# Reading a nanobody's interface with a DUF4926 domain-containing protein

A tryptophan on a β-strand, with acidic residues nearby, marks the site on our target, a DUF4926 domain-containing protein.

Target sequence: MTEEDPKQEHSDFAGEFTEDGVTVLVDIFRPAGSTGGWSLEVIDQDEGLTVWEELFATDREAYEEFLATVERDGIRSFLEEPETPLH

Starting nanobody: DVQLVESGGGLVQPGGSLRLSCAASGRTSSIKLMGWFRQAPGKEREFIGAILISRGRIYYAVSEKGRFTISRDNSKNTLYLQMNSLRPEDTAVYYCAAGSGKIRITSAGHYDYWGQGTLVTVSS

Folding the sequences together gives this model.
Amino acid sequence: MTEEDPKQEHSDFAGEFTEDGVTVLVDIFRPAGSTGGWSLEVIDQDEGLTVWEELFATDREAYEEFLATVERDGIRSFLEEPETPLH
Amino acid sequence: DVQLVESGGGLVQPGGSLRLSCAASGRTSSIKLMGWFRQAPGKEREFIGAILISRGRIYYAVSEKGRFTISRDNSKNTLYLQMNSLRPEDTAVYYCAAGSGKIRITSAGHYDYWGQGTLVTVSS
Repeated sequence: MTEEDPKQEHSDFAGEFTEDGVTVLVDIFRPAGSTGGWSLEVIDQDEGLTVWEELFATDREAYEEFLATVERDGIRSFLEEPETPLH
Repeated sequence: DVQLVESGGGLVQPGGSLRLSCAASGRTSSIKLMGWFRQAPGKEREFIGAILISRGRIYYAVSEKGRFTISRDNSKNTLYLQMNSLRPEDTAVYYCAAGSGKIRITSAGHYDYWGQGTLVTVSS
């Protein structure tokens, strides 16, 4: 049985982020009406989707984790990993 | 360690339906994400969709047009892929995969555990 996603509340921190010629869409959200934690997801320019399994207590903390990831690993870390040569 | 076993593949006519299962066993508490991929002859492995287990949130590939549905039986650690309106271009080996942590869910290389695959053939 297919379930549709419930309505989501999106943080004001959500949005496009560009660095070094790479643009990603940062989404920070929780179910509408929820007092629970915030989800963090990143959609990259190759239609890849990165998800964090943990929830963040505040939307600012989620955004800070995104920024820390960019600082620590570089924005290109969201893109497809270098491939092992096929064949 | 974690073991994944796909089942339910087979030969089906165009327009038909098929339900794939992936049973997870072993240290399944370490699994936070489960997903489906497929690989057609001569093509790279293609992401179909995944479920984030803790929240039950389901993701589908951008190219998915609503013919496939992912669901999970929490009591049995079993992931399902319901495929409807099947077409010859859906012919592929279908793989179940599992992972944890921060993960680029569309990248096969980010999943830690894989099944051996189940063949789906759609032929008129």

Every structure and binding outcome here is computed rather than measured. Numbering runs sequentially along each chain, without an antibody scheme.

At the outset, the binder's CDR3 pairs its backbone with target L49 and V51, beside that tryptophan, W52, while CDR2 reaches target E41. Each step modifies the parent, meaning the best design so far.

## L52->R

Problem: Would L52->R in CDR2 count as an affinity-maturing substitution?

Solution: No, it erodes predicted affinity. Leucine rests against target E53; arginine keeps that contact and adds hydrogen bonds to target S39 and the W52 and E53 backbone. Binder R55 loses its own bonds to that backbone, so the two arginines may be competing.

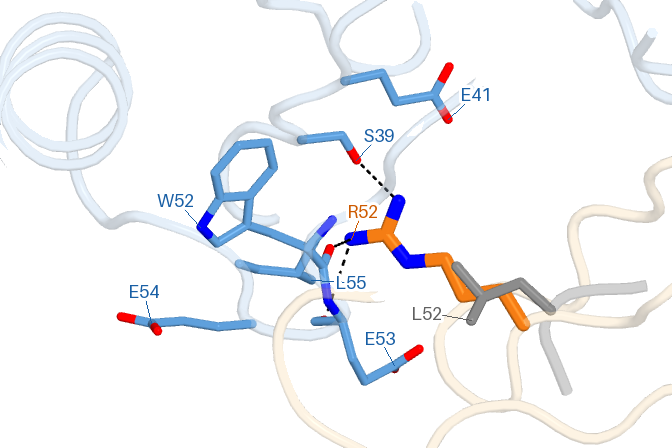
L52->R, with the old side chain gray, the new one orange, and target residues including S39, W52 and E53 blue. Throughout, dashed lines are the polar contacts of just the one model drawn; a bond that most other predictions lack is treated as absent in the text.

## I58->M and H110->F

Problem: Should we prioritize I58->M with H110->F when choosing binders to make?

Solution: No, deprioritize the pair; predicted binding falls. CDR2 position 58 makes no lasting contact either way, while CDR3 position 110 goes from grazing target E81 to grazing E80. Binder R104 loses its salt bridge to E80, and R55 a hydrogen bond, which may explain the decline.

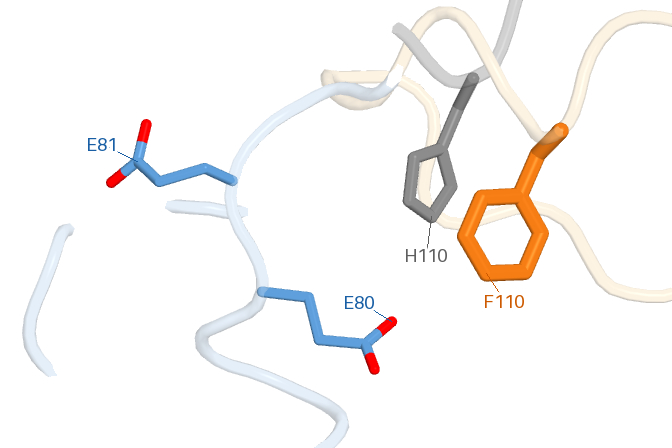
H110->F near target E80 and E81.

## K32->Y and K102->G

Problem: How would you characterise the effect of K32->Y with K102->G?

Solution: Neutral: modelled binding is essentially unaltered, and the parent stays. In CDR1, tyrosine lies against target E53 as lysine does. In CDR3, glycine gives up contact with target T50 and W52. Either that lysine contributes little or the substitutions offset each other.

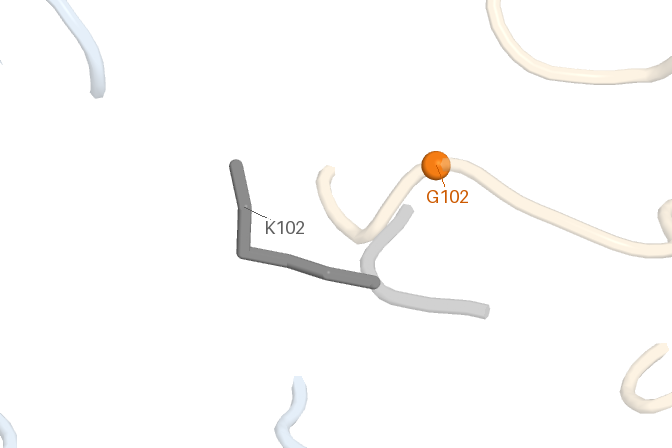
K102->G, with the old binder overlaid on the new pose and no target residue near enough to draw.

## S54->Y and I103->F

Problem: Would S54->Y with I103->F mature affinity?

Solution: No, predicted affinity stays about flat. CDR2 position 54 still only brushes target E53. In CDR3, phenylalanine keeps the backbone bond to target V51 and adds packing there. Binder K32 gains a salt bridge and R55 trades a hydrogen bond, all without evident net benefit.

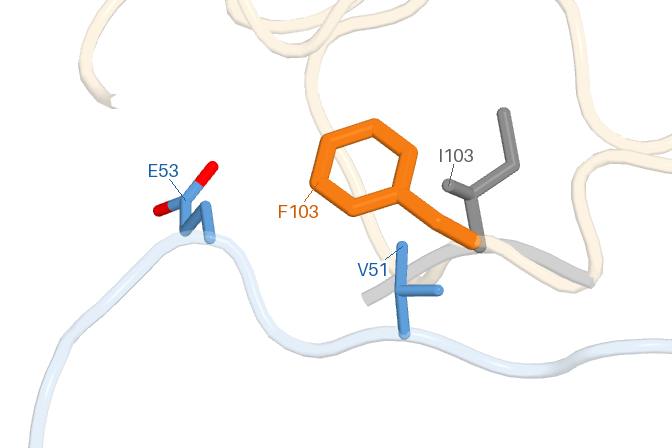
I103->F beside target V51 and E53.

## R55->I and T106->I

Problem: Does R55->I with T106->I deserve priority?

Solution: Not particularly; computed binding hardly changes. Binder I55 still meets target L55 but lacks arginine's bonds to the W52 and E53 backbone. Binder I106 loses threonine's bond to the target L49 backbone. These hydrogen bonds appear dispensable here.

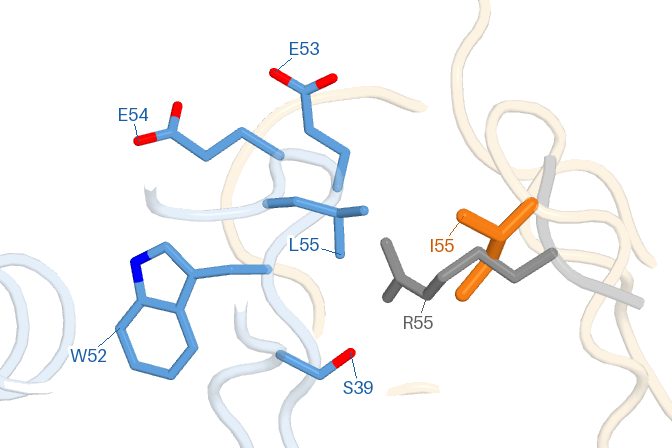
R55->I near target W52, E53 and L55.

## Y59->F

Problem: Characterise the effect of Y59->F in CDR2.

Solution: Unfavourable: predicted binding suffers. Phenylalanine preserves the packing against target L49 and V51 but loses contact with E41, including the hydrogen bond. Only a hydroxyl separates these side chains, so its bond to the carboxylate probably matters.

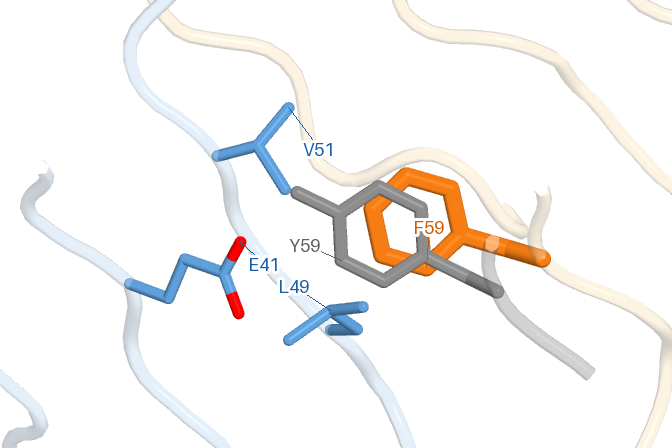
Y59->F with target E41, L49 and V51.

## I31->N and K102->R

Problem: Would you call I31->N with K102->R affinity-maturing?

Solution: Yes, predicted affinity rises greatly, and this becomes the parent. CDR1 position 31 has no stable contact before or after. Binder R102 retains target T50 and W52 and reaches a helix, touching T69 and forming a salt bridge with D73. Binder R55 also shifts toward target P31 and G37. Arginine's longer reach and broad charged tip plausibly explain the gain, although this step cannot separate the two substitutions.

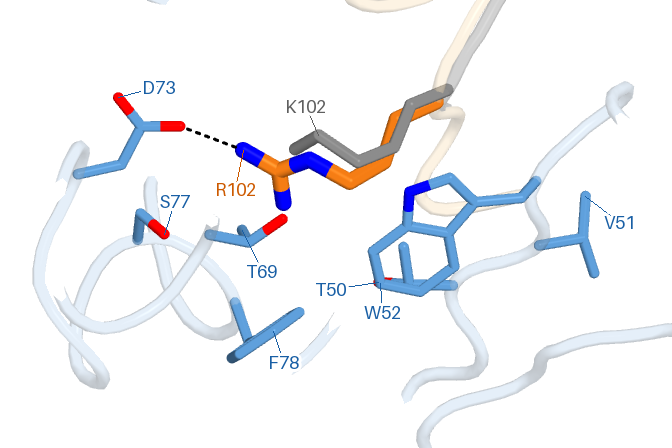
K102->R among target T50, W52, T69 and D73.

## L33->I and S100->G

Problem: Should L33->I with S100->G move up our queue?

Solution: No, move it down; expected binding falls. In CDR1, isoleucine gains contact with target V51, while CDR3 position 100 still skims target E53. Binder R55 returns to its earlier partners. The contacts give no clear cause, though glycine might loosen the loop.

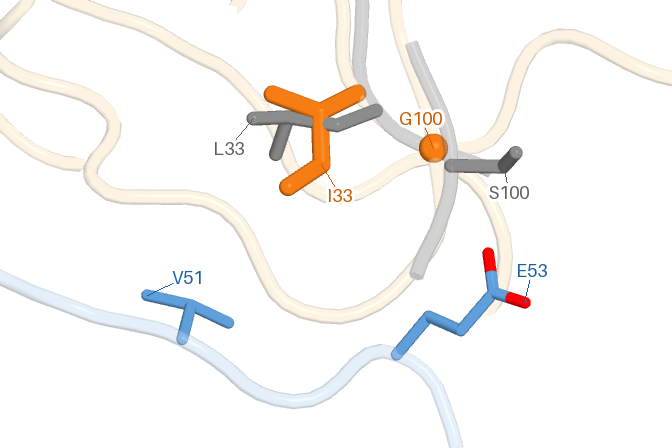
L33->I and S100->G near target V51 and E53.

## L52->D and Y59->V

Problem: What is the effect of L52->D with Y59->V?

Solution: Strongly unfavourable: modelled binding drops sharply. Valine keeps target L49 but loses tyrosine's contacts with E41 and V51. Aspartate gives up leucine's faint contact with target E53 and brings negative charge toward an acidic surface. Both could contribute.

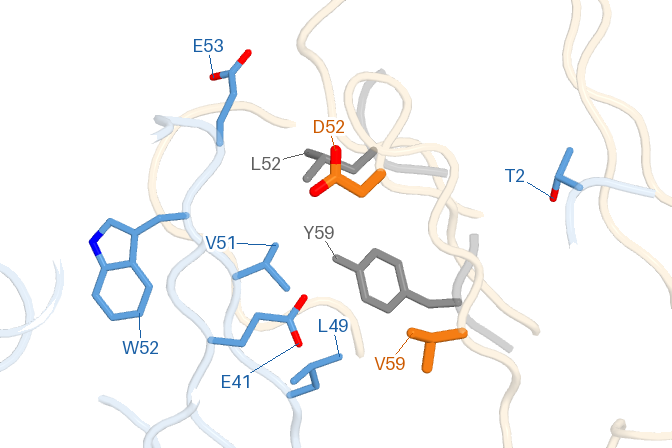
L52->D and Y59->V with target E41, L49, V51 and E53.

## I103->V and I105->R

Problem: Does I103->V with I105->R mature affinity?

Solution: No, it severely erodes predicted affinity. In the parent, these isoleucines pair backbone to backbone with target V51 and L49, and binder I105 nestles against both. The variant cannot be placed reliably, so its contacts are unknown. Putting a charge against that hydrophobic patch is a plausible cause.

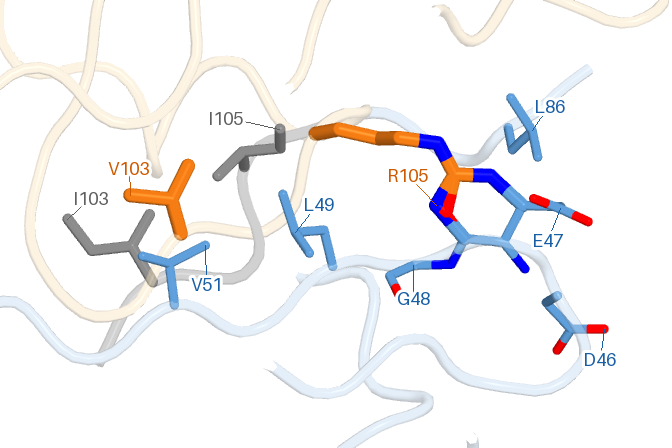
I103->V and I105->R with target E47, L49 and V51.

## S100->L and I103->N

Problem: Would you prioritize S100->L with I103->N?

Solution: No, set it aside; computed binding falls. Leucine loses serine's glancing contact with target E53. Asparagine keeps the backbone pairing with target V51 and even adds a hydrogen bond. However, binder G101 loses its backbone pairing with E53, suggesting a less well seated loop.

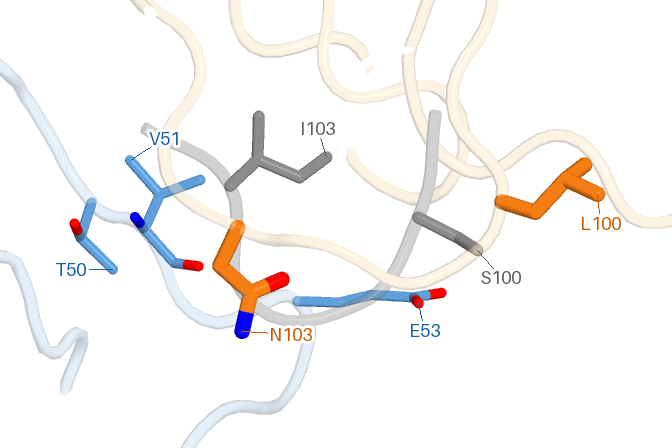
S100->L and I103->N beside target T50, V51 and E53.

## R57->K

Problem: Characterise what R57->K in CDR2 does to binding.

Solution: Unfavourable: predicted binding weakens. Lysine maintains the salt bridge to target E41 but loses the packing against F29, and binder R55 lets go of target P31 and G37. Charge alone seems insufficient; arginine's flat guanidinium may suit the aromatic neighbour better.

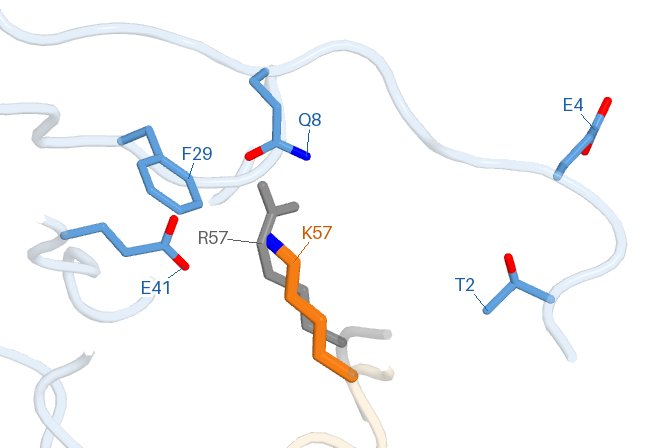
R57->K near target F29 and E41.

## G101->H

Problem: Is G101->H in CDR3 an affinity-maturing substitution?

Solution: No, modelled affinity falls steeply. Glycine's backbone makes two hydrogen bonds with target E53, whereas histidine holds no lasting contact. Binder R102 also loses target T69. The loop probably needs glycine's small size or unusual backbone angles to approach so closely.

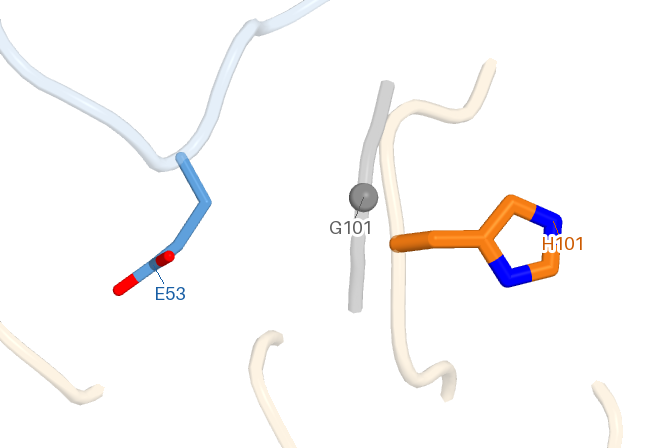
G101->H beside target E53.

## R102->M

Problem: Should we give R102->M priority?

Solution: No, deprioritize it; predicted binding declines. Methionine still lies against target T50, W52 and T69, but cannot form the salt bridge to D73. With that packing preserved, the result suggests that the charge pair is valuable.

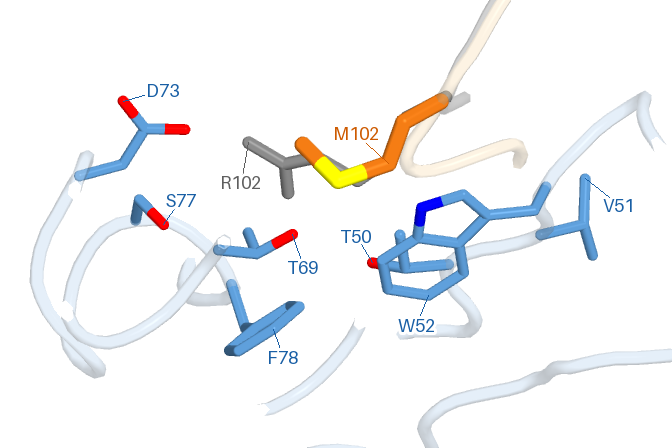
R102->M among target T50, W52, T69 and D73.

## I58->L and S100->K

Problem: How does I58->L with S100->K affect binding?

Solution: Favourably: computed binding improves, and both substitutions enter the parent. Binder position 58 still has no persistent contact, and position 100 only grazes target E53. The contacts do not explain the gain, though lysine may offer longer-range attraction to this acidic site.

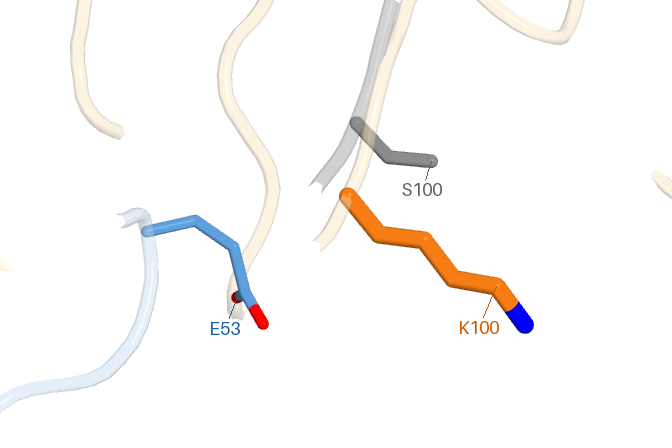
S100->K near target E53.

## K32->Y

Problem: Would K32->Y by itself mature affinity?

Solution: Yes, predicted affinity improves, and we carry it forward. Both side chains merely brush target E53. Elsewhere, binder R104 gains packing with target L79 and a salt bridge to E80, while binder framework E44 comes near the like-charged target E83. The benefit may be indirect. The earlier neutral result involves both K102->G and a different parent, so context appears to matter.

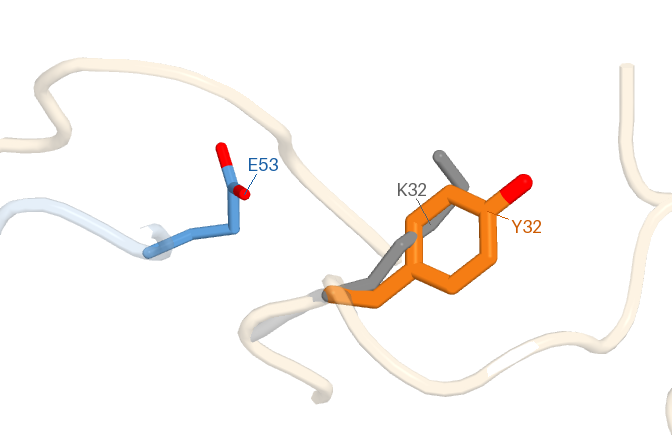
K32->Y beside target E53.

## Y59->P and S107->G

Problem: Is Y59->P with S107->G one to prioritize?

Solution: No, expected binding falls a long way. Proline loses all of tyrosine's contacts with target E41, L49 and V51, and glycine loses serine's hydrogen bond to target E80. Binder Y60 picks up E41 and L49, apparently without making up the loss. Proline may also distort the local backbone.

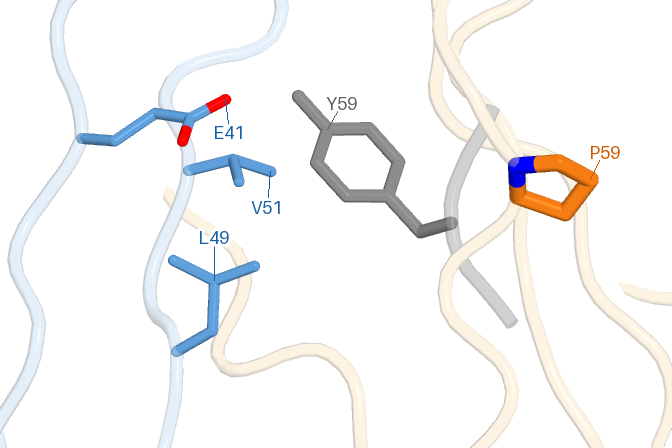
Y59->P with target E41, L49 and V51.

## What this target wants

The best design overall carries I31->N, K32->Y, I58->L, S100->K and K102->R. Its predicted binding is far better than the start's, and its interface is modelled with confidence.

Final sequence: DVQLVESGGGLVQPGGSLRLSCAASGRTSSNYLMGWFRQAPGKEREFIGAILISRGRLYYAVSEKGRFTISRDNSKNTLYLQMNSLRPEDTAVYYCAAGKGRIRITSAGHYDYWGQGTLVTVSS

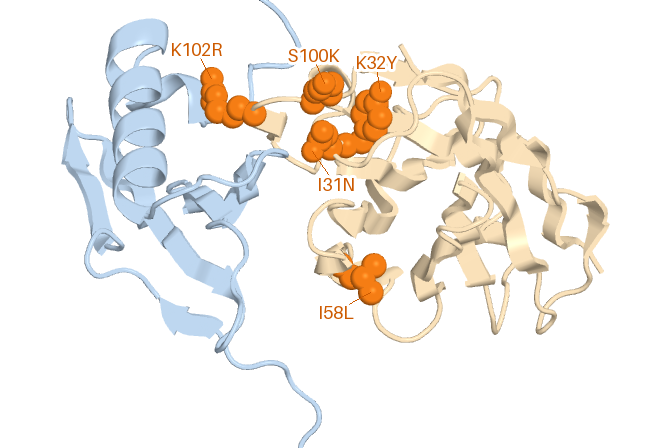
The whole final complex, with the target pale blue, the binder pale orange, and side chains that differ from the start as orange spheres.

The predictions favor a CDR3 that lies along the target's strand, with binder G101, I103 and I105 bonding to the backbones of target E53, V51 and L49. Glycine is preferred at 101, and paired substitutions suggest keeping 103 and 105 hydrophobic.

Around this core, they favor arginines facing acids: binder R102 with target D73, and binder R57 with target E41 and the F29 ring. Binder R104 bridges target D44 and E80, although no step tests it directly. Position 59 does best as tyrosine, offering a ring to target L49 and V51 and a hydroxyl to E41. Binder positions 54, 55 and 106 look more tolerant.

The predictions discourage bulk at binder position 101, losing the charge at 102 and removing the hydroxyl at 59. Arginine at 52 also fares worse despite its added hydrogen bonds, and, on the weaker evidence of paired substitutions, aspartate at 52 and arginine at 105 are best avoided.